Reshaping an antibody against the UPF0122 protein GX060_08955

The target was the UPF0122 protein GX060_08955 from a Bacillota bacterium: MEHFIRVYQLFSFYGQLLTEKQRLAVEWYFGHDLSLAEIASELGISRQAVHDLLKRAEQTLTAYEEKLGLAESYARRQEQLAKLDQLLKQLRDDEADPRWQQVFALLAELSK

The starting antibody Fv, numbered sequentially along each chain, was: VH: QVQLQQPGAELVKPGASVKLSCKASGYTSTNNRMHWVKQRPGHGLEWIGEISLNKGKTNYNEKIQKKATLTADKSSSTAFMQLSSLTSEDSAVYYCARAGDYGTMDVWGAGTTVTVSS VL: DILLTQSPAILSVSPGERVSFSCRASQSVESELHWYQQRTNGSPRLLIKYVSESVSGIPSRFSGSGSGTDFTLSINSVESEDIANYYCQQLLEVPYTFGSGTKLEIK

The two are predicted to dock like this:
């Protein structure tokens, strides 16, 4: 997985645990495609300070994942739910039974 | 692996325009920035500008005469640079380069050699 | 604009020798100083980022040092494949600028 995507993925799990400046820098750089120079202008700090903010944020996000593993657990759960959905569709023998709607609605909710 | 594909050469007449392409492949996302760099024989490397492939926002080297117009096509992951009103001083190799992690130019195209011939 | 001056224009050394490339900025570029290699008929290749940070796929014989306005790229044991032009670059402020270059020759 490309580094760029990995950091933003971890941000979706742990972003609220970052400082405000770190969250803004990560969101603008990875989410809104701003350059370090543009972020520096917005925050009123040097480009190097933005780089340092992003590096520290990345380290913090990685450390949270190393300890908590939420992104890994979510990926595993999504894979298992996809397999379950596939198996249920193969086993379904009465497409008109209204309980199938409830089953697949629950699977969709759990896959969020 | 990210790769940048550029055509090898363009021969153009003075006063004409040319549109150079840079196609990125191997991306999983289109939200990276692309730089354009000019290299004339004997003159080193000169930064022309940059464009966001995802948003289309541009940033140009305002110190030099504006010859270039940068555009992007997000659906094909392709950046374009149109050079206008060409003169012999515009004969150069033009590189595209990806802004890597934290803005470094970590992947470069092979360059397009533009020759302006009277 | 931030001017980057590289000296000398040409370095000529024997295989196995240590060589150093100098880059001086007209004003502080903090740590936004990067180094590129360009072989004859090739594209620039990023060697060292942020003064001294290694780049994946670059031989360990390349290293960088410096701060503020004075920066050095070093090759601790030159090999024949290192024949190229070497450029420093600043990314502190727009317009981004490159140094004038130093050509490495092997005797």
């Amino acid at each position: 997985m490309e580094h760029f995507i990995r950091v933003y993925q971890l941000f979706s799990f742990y972003g609220q645990l970052l400082t405000e400046k770190q969250r803004l820098a990560v969101e603008w750089y990875f989410g809104h495609d701003l350059s370090l120079a543009e972020i520096a202008s917005e925050l009123g700090i040097s480009r190097q300070a933005v780089h340092d903010l992003l590096k520290r944020a990345e380290q913090t996000l990685t450390a949270y994942e190393e300890k908590l593993g939420l992104a890994e657990s979510y990926a595993r759960r999504q894979e298992q739910l996809a397999k379950l959905d596939q198996l249920l569709k193969q086993l379904r023998d009465d497409e008109a039974d209204p309980r199938w709607q409830q089953v697949f609605a629950l699977l969709a909710e759990l896959s969020k | 692996q990210v790769q940048l594909q550029q055509p090898g050469a363009e021969l153009v007449k003075p006063g004409a325009s040319v549109k150079l392409s840079c196609k990125a492949s191997g991306y999983t996302s289109t939200n990276n920035r692309m730089h354009w760099v000019k290299q004339r024989p004997g003159h080193g490397l000169e930064w022309i500008g940059e464009i966001s492939l995802n948003k289309g926002k541009t940033n140009y080297n305002e110190k030099i005469q504006k010859k270039a117009t940068l555009t992007a096509d997000k659906s094909s992951s392709t950046a374009f640079m149109q050079l206008s009103s060409l003169t012999s001083e515009d004969s150069a190799v033009y590189y595209c380069a990806r802004a890597g992690d934290y803005g470094t130019m970590d992947v470069w195209g092979a360059g397009t050699t533009v020759t302006v011939s009277s | 604009d931030i001017l980057l001056t590289q000296s000398p224009a040409i370095l000529s050394v024997s295989p196995g020798e240590r060589v150093s490339f100098s880059c001086r900025a007209s004003q502080s570029v903090e740590s936004e100083l990067h180094w590129y290699q360009q072989r004859t008929n090739g594209s620039p290749r990023l060697l060292i980022k942020y003064v001294s940070e290694s780049v994946s796929g670059i031989p360990s014989r390349f290293s960088g040092s410096g701060s503020g306005t004075d920066f050095t790229l070093s090759i601790n044991s030159v090999e024949s494949e290192d024949i190229a032009n070497y450029y420093c670059q600043q990314l502190l402020e727009v317009p981004y600028t490159f140094g004038s270059g130093t050509k490495l020759e092997i005797k």

All structures, and every judgment of whether a change helped, hurt or preserved binding, were computed rather than measured.

With the first trial's substitutions, heavy-chain S29→L and D101→E and light-chain Y96→F, the binder was expected to bind about as tightly as before. The original residues had been peripheral: S29 grazed the target's F4 and I5, D101 rested against its H3, and Y96 brushed its A37 and R47. The variant could not be placed reliably, and the starting sequence remained the working design.

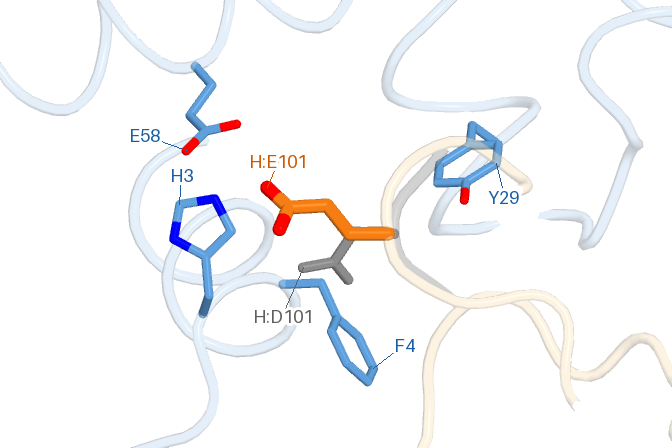
Heavy-chain D101→E near target H3, F4, Y29 and E58, with the old side chain gray, the new one orange and the target's residues blue. The close-ups each come from a single predicted structure, whose polar contacts are dashed; only those that persist from model to model count as bonds in the text.

The predicted effect of heavy-chain G100→P and light-chain L91→F was reduced target engagement. The backbone of G100 had hydrogen-bonded to the target's Y29, while L91 lay against its R47 and bonded to it through the backbone. Proline restricts a loop and phenylalanine needs more room, but without a dependable model neither could be blamed.

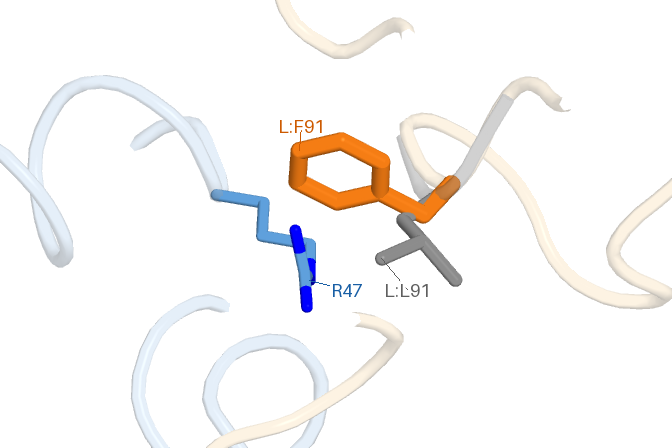
Light-chain L91→F beside target R47, with the variant laid onto the earlier design's pose.

As for heavy-chain N31→Q and G103→Y with light-chain E32→Y and Y50→M, this variant was predicted to bind more loosely. N31 had touched the target's D33, G103 had skimmed its Y29 and R47, and Y50 had leaned on its H51. The new arrangement was uncertain, though tyrosine could not have reproduced the salt bridge from E32 to the target's R47.

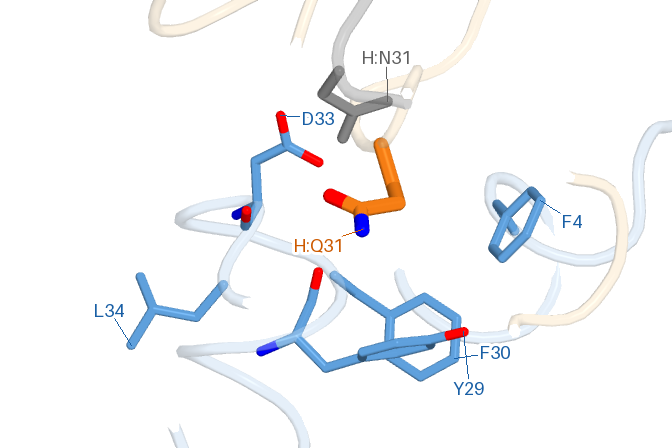
Heavy-chain N31→Q among target F4, Y29, F30, D33 and L34.

With heavy-chain N31→A and K57→Y and light-chain Y50→Q introduced, predicted affinity fell. The substitutions shortened a side chain beside the target's D33, removed the charge that K57 paired with its E38, and took away the ring against its H51. No trustworthy pose emerged to show which mattered.

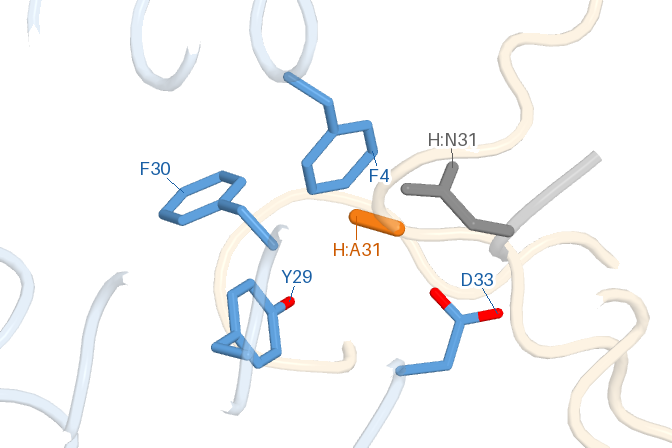
Heavy-chain N31→A near target F4, Y29, F30 and D33.

Introducing heavy-chain N31→R with light-chain E32→D, Y50→W and V94→Y greatly increased predicted affinity. Where N31 in CDR-H1 had met only the target's D33, arginine formed a salt bridge with it, lay against F4 and Y29, and hydrogen-bonded to the backbone of Y29 and L34. A long side chain with a charged tip seemed well suited to this aromatic and acidic patch.

In the light chain, W50 in CDR-L2 spread its larger ring across the target's L36, R47, Q48 and H51, hydrogen-bonding to the last, where tyrosine had covered only H51. D32 kept the salt bridge to the target's R47, and Y94 reached its S35 and A37, where valine had made no steady contact. The gain could not be assigned to any one substitution, and all four entered the working design.

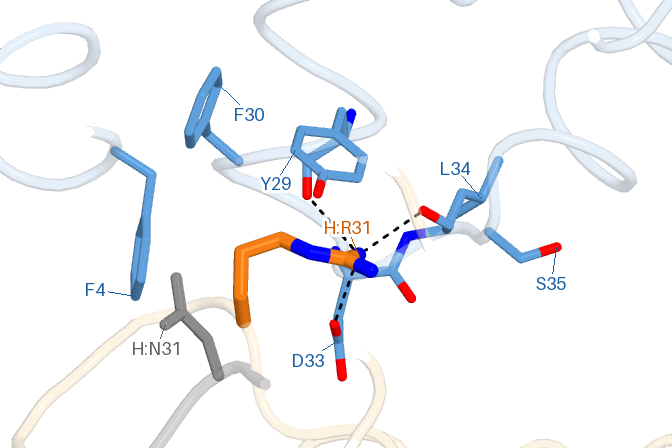
Heavy-chain N31→R among target F4, Y29, F30, D33, L34 and S35.

With heavy-chain R31→N, D101→S and Y102→R and light-chain L91→Q, the binder was expected to bind far less tightly. Besides undoing the new arginine, this removed Y102, the CDR-H3 ring that sat among the target's Y29, H51, L54 and K55 and hydrogen-bonded to E58. The residues touching the target's H3 and R47 changed too. The variant's position was unresolved, but losing two broad contact patches was a plausible cause.

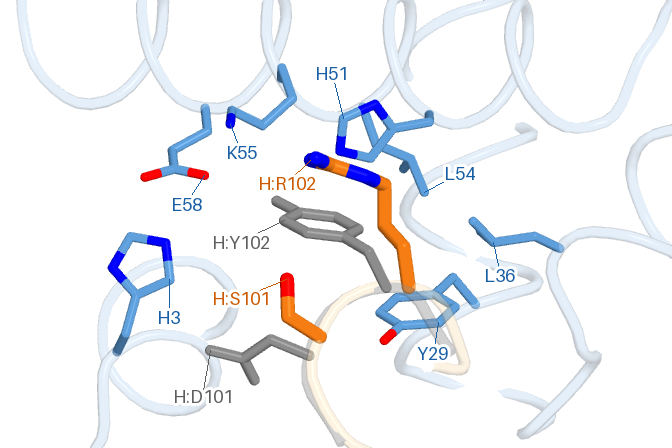
Heavy-chain Y102→R and D101→S near target Y29, H51, L54, K55 and E58, with the variant laid onto the earlier design's pose.

The modelled effect of heavy-chain R33→Y with light-chain D32→E and W50→Y was a large drop in engagement. Y33 traded a salt bridge to the target's E38 for a hydrogen bond and let go of its D33, as did heavy-chain N32 and S52. Y50 again covered only the target's H51. Since E32 kept its salt bridge and added contact with the target's Q48, the other two substitutions seemed the likelier causes.

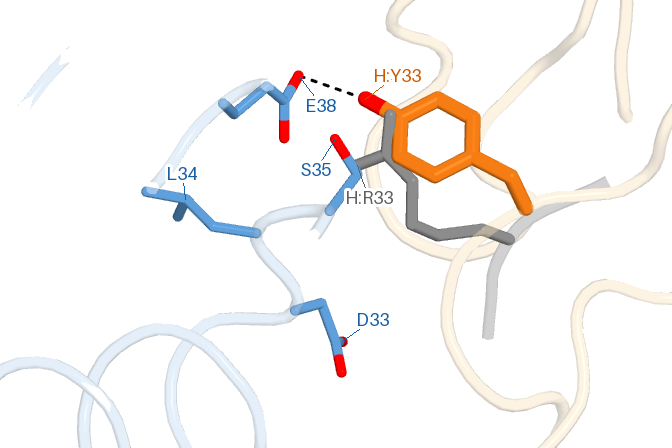
Heavy-chain R33→Y beside target D33, L34, S35 and E38.

For heavy-chain D101→Y, Y102→F and G103→P, all in CDR-H3, the prediction was looser binding. F102 kept contact with the target's H51 and K55 but lost Y29 and L54 and, lacking a hydroxyl, the bond to E58. Y101 took over that bond and reached the target's F4 and F30, while P103 settled against its Y29 and L36. These new contacts apparently did not compensate, perhaps because the loop fitted less comfortably.

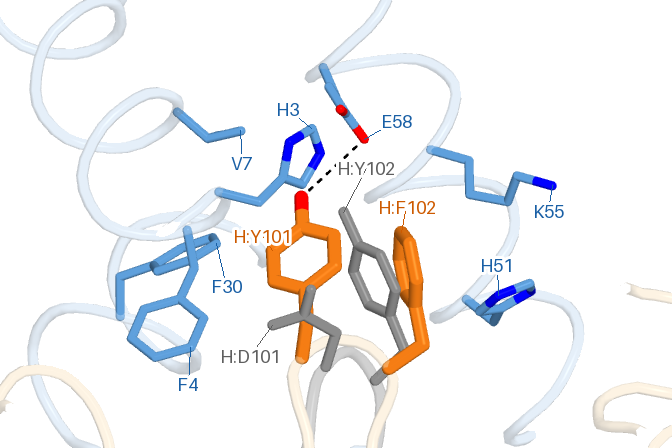
Heavy-chain Y102→F and D101→Y near target H3, F4, F30, H51, K55 and E58.

With heavy-chain N32→R and Y102→N and light-chain L91→G and Y94→H introduced, computed affinity fell steeply. N32 had made a backbone bond to the target's D33. The other three substitutions shrank side chains that had covered the target's H51 region, R47 and A37, respectively. Lost surface contact was a reasonable guess, though the complex could not be modelled with confidence.

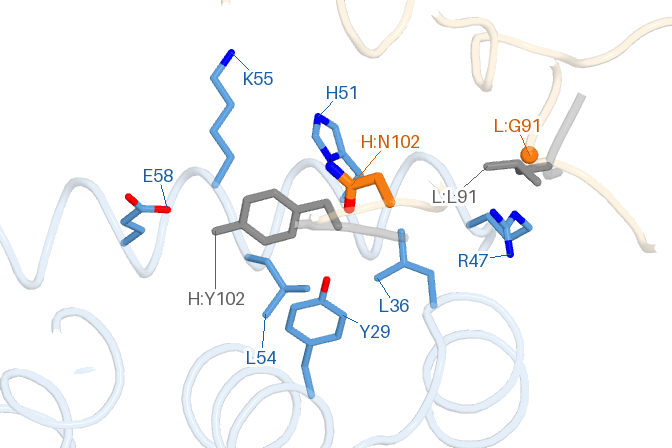
Heavy-chain Y102→N and light-chain L91→G near target Y29, R47, H51, K55 and E58.

Introducing heavy-chain K57→R and light-chain L92→E increased predicted affinity. In CDR-H2, R57 gave up lysine's salt bridge to the target's E38, instead lying against its L34 and hydrogen-bonding to the backbone of its H32 and D33. In CDR-L3, leucine had only skirted the target's S46 and R47, whereas glutamate bonded to the backbone of Q48. Either new backbone attachment may have helped, and both substitutions joined the working design.

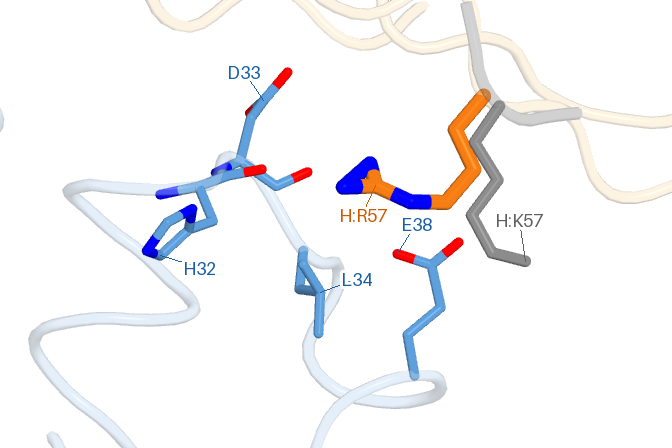
Heavy-chain K57→R beside target H32, D33, L34 and E38.

With light-chain D32→S and Y94→M, the binder was expected to bind much less tightly. Short, neutral serine lost the salt bridge to the target's R47, and methionine hardly reached the A37 that tyrosine had covered. Light-chain W50 and L91 also lost side-chain contact with R47, suggesting that the aspartate helped hold this arginine in place for its neighbors.

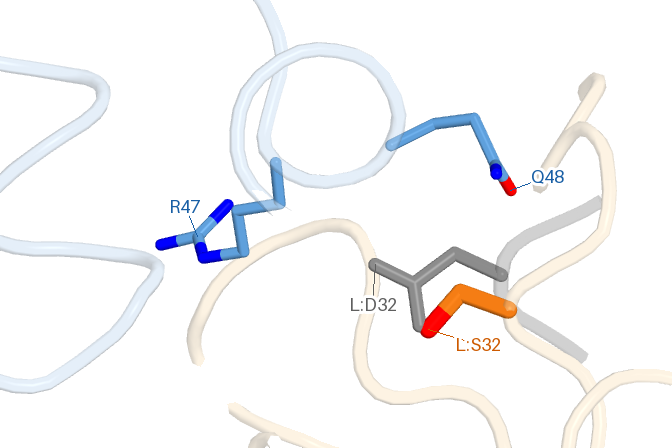
Light-chain D32→S near target R47 and Q48.

The predicted effect of heavy-chain G103→A with light-chain S31→I and L91→N was sharply reduced engagement. A103 stayed as marginal as glycine. I31 touched the target's Q48 but lost the backbone bond to it, while N91 kept its backbone bond to the target's R47 but no longer lay against it. Asparagine may have been too short and polar to cushion the arginine's hydrocarbon stem.

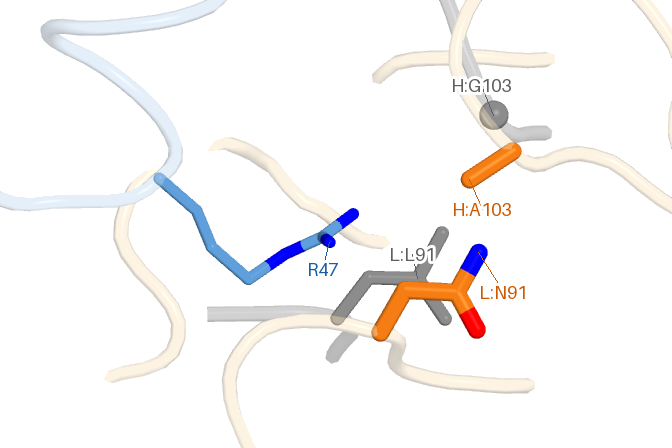
Heavy-chain G103→A and light-chain L91→N around target R47.

As for heavy-chain R57→F with light-chain E30→Q and L91→M, this variant was predicted to bind more tightly. F57 dropped arginine's hydrogen bonds but kept contact with the target's L34, a natural hydrophobic partner. Q30 still met the target's S46 and Q48, and M91 held its R47 much as leucine had. A backbone bond to R47 shifted from heavy-chain Y102 to G103, and light-chain D32 gained one to Q48. These modest changes did not clearly explain the improvement, but all three substitutions passed into the working design.

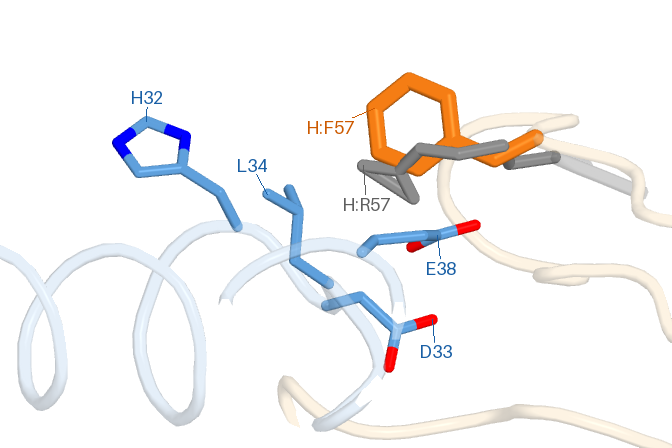
Heavy-chain R57→F beside target H32, D33, L34 and E38.

With heavy-chain N32→W and light-chain D32→N and Y94→F introduced, modelled affinity fell substantially. Bulky W32 lost the backbone bond to the target's D33. F94 still covered the target's A37 and also reached R47. Light-chain N32, similar to aspartate in size but uncharged, lost its hold on both R47 and Q48, again suggesting that charge mattered there.

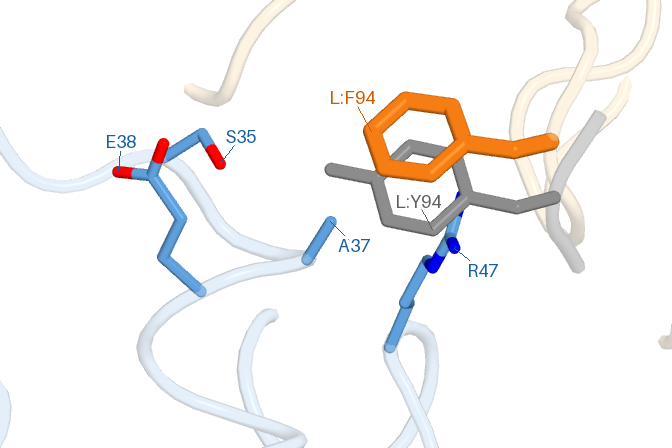
Light-chain Y94→F near target S35, A37, E38 and R47.

Introducing heavy-chain R31→K and Y102→D greatly decreased predicted affinity. Lysine preserved much of arginine's role, including the salt bridge to the target's D33, but lost the hydrogen bonds to its Y29. D102 retained only glancing contacts where tyrosine had nestled among the target's Y29, H51, L54 and K55. Putting a small acid on that partly hydrophobic surface, near the target's E58, was probably the costlier change.

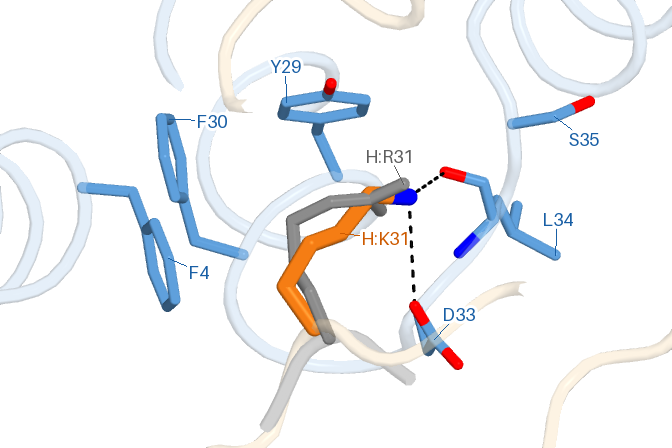
Heavy-chain R31→K among target F4, Y29, F30, D33, L34 and S35.

With heavy-chain R33→Y, F57→S and Y102→N, the binder was expected to bind less tightly. Y33 again lost the target's D33 and the salt bridge to its E38, S57 left its L34 uncovered, and N102 kept only H51 and a backbone bond to Y29. New salt bridges, from heavy-chain K55 to target E38 and light-chain E53 to target K55, may have softened the loss.

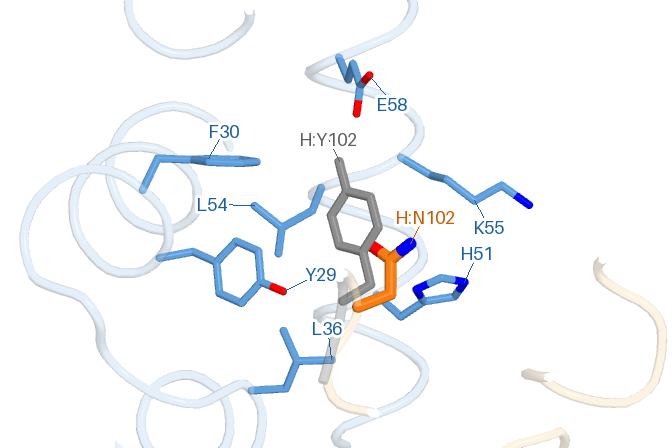
Heavy-chain Y102→N near target Y29, L36, H51, L54, K55 and E58.

The computed effect of heavy-chain K55→N with light-chain D32→L and W50→Y was a marked reduction in engagement. N55, replacing a lysine that rested on the target's H32, gained hydrogen bonds to the backbone of H32 and D33. But L32 could only touch the target's R47 and Q48, without a salt bridge, and Y50 retreated to its H51. Heavy-chain G103 and light-chain M91 also lost their bonds to R47, pointing to a general loosening around that arginine.

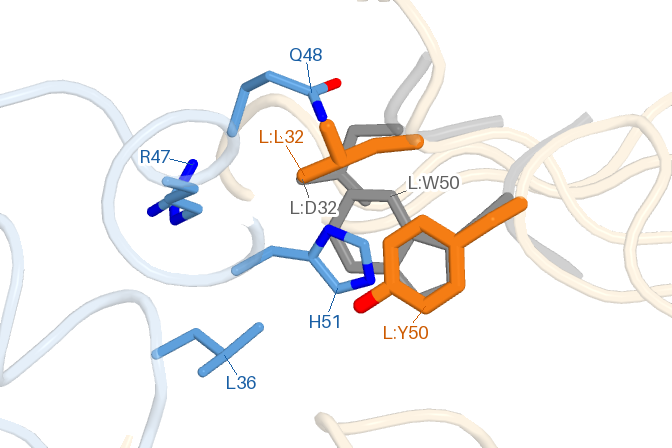
Light-chain W50→Y and D32→L around target L36, R47, Q48 and H51.

The best design overall came from the thirteenth trial and carried heavy-chain N31→R and K57→F with light-chain E30→Q, E32→D, Y50→W, L91→M, L92→E and V94→Y. It was predicted to bind far better than the starting antibody, with moderate confidence in the modelled interface.

Its sequence was: VH: QVQLQQPGAELVKPGASVKLSCKASGYTSTRNRMHWVKQRPGHGLEWIGEISLNKGFTNYNEKIQKKATLTADKSSSTAFMQLSSLTSEDSAVYYCARAGDYGTMDVWGAGTTVTVSS VL: DILLTQSPAILSVSPGERVSFSCRASQSVQSDLHWYQQRTNGSPRLLIKWVSESVSGIPSRFSGSGSGTDFTLSINSVESEDIANYYCQQMEEYPYTFGSGTKLEIK

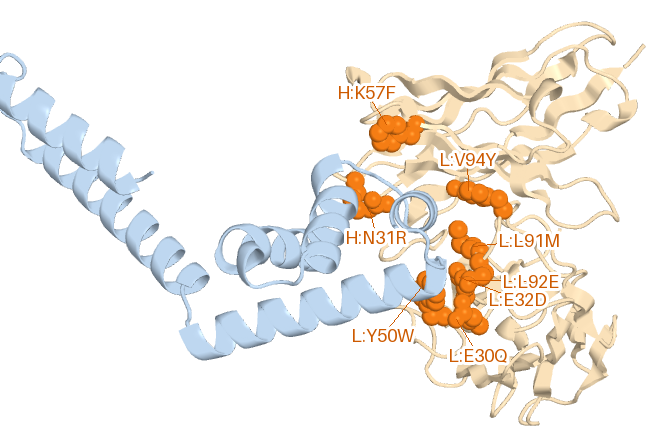
The whole final complex, with the target pale blue, the binder pale orange and side chains that differ from the start as orange spheres.

Because substitutions always came in groups, the lessons for single positions remained inferences. In the heavy chain, the predictions favored arginines at 31 and 33 to meet the target's acidic D33 and E38, and tyrosine at 102 to fill the surface around its Y29, H51, L54 and K55 while bonding to E58. Position 57 did best with a side chain that reached the target's L34, and needed no charge.

In the light chain, the predictions favored surrounding the target's R47 and Q48 with an acid at 32, tryptophan at 50, leucine or methionine at 91 and glutamate at 92, with tyrosine at 94 over its A37. They argued against neutralizing light-chain 32, shrinking light-chain 50 or 91, replacing heavy-chain R31, R33 or Y102, and putting proline into CDR-H3, since contacts gained elsewhere did not make up for disturbing these positions.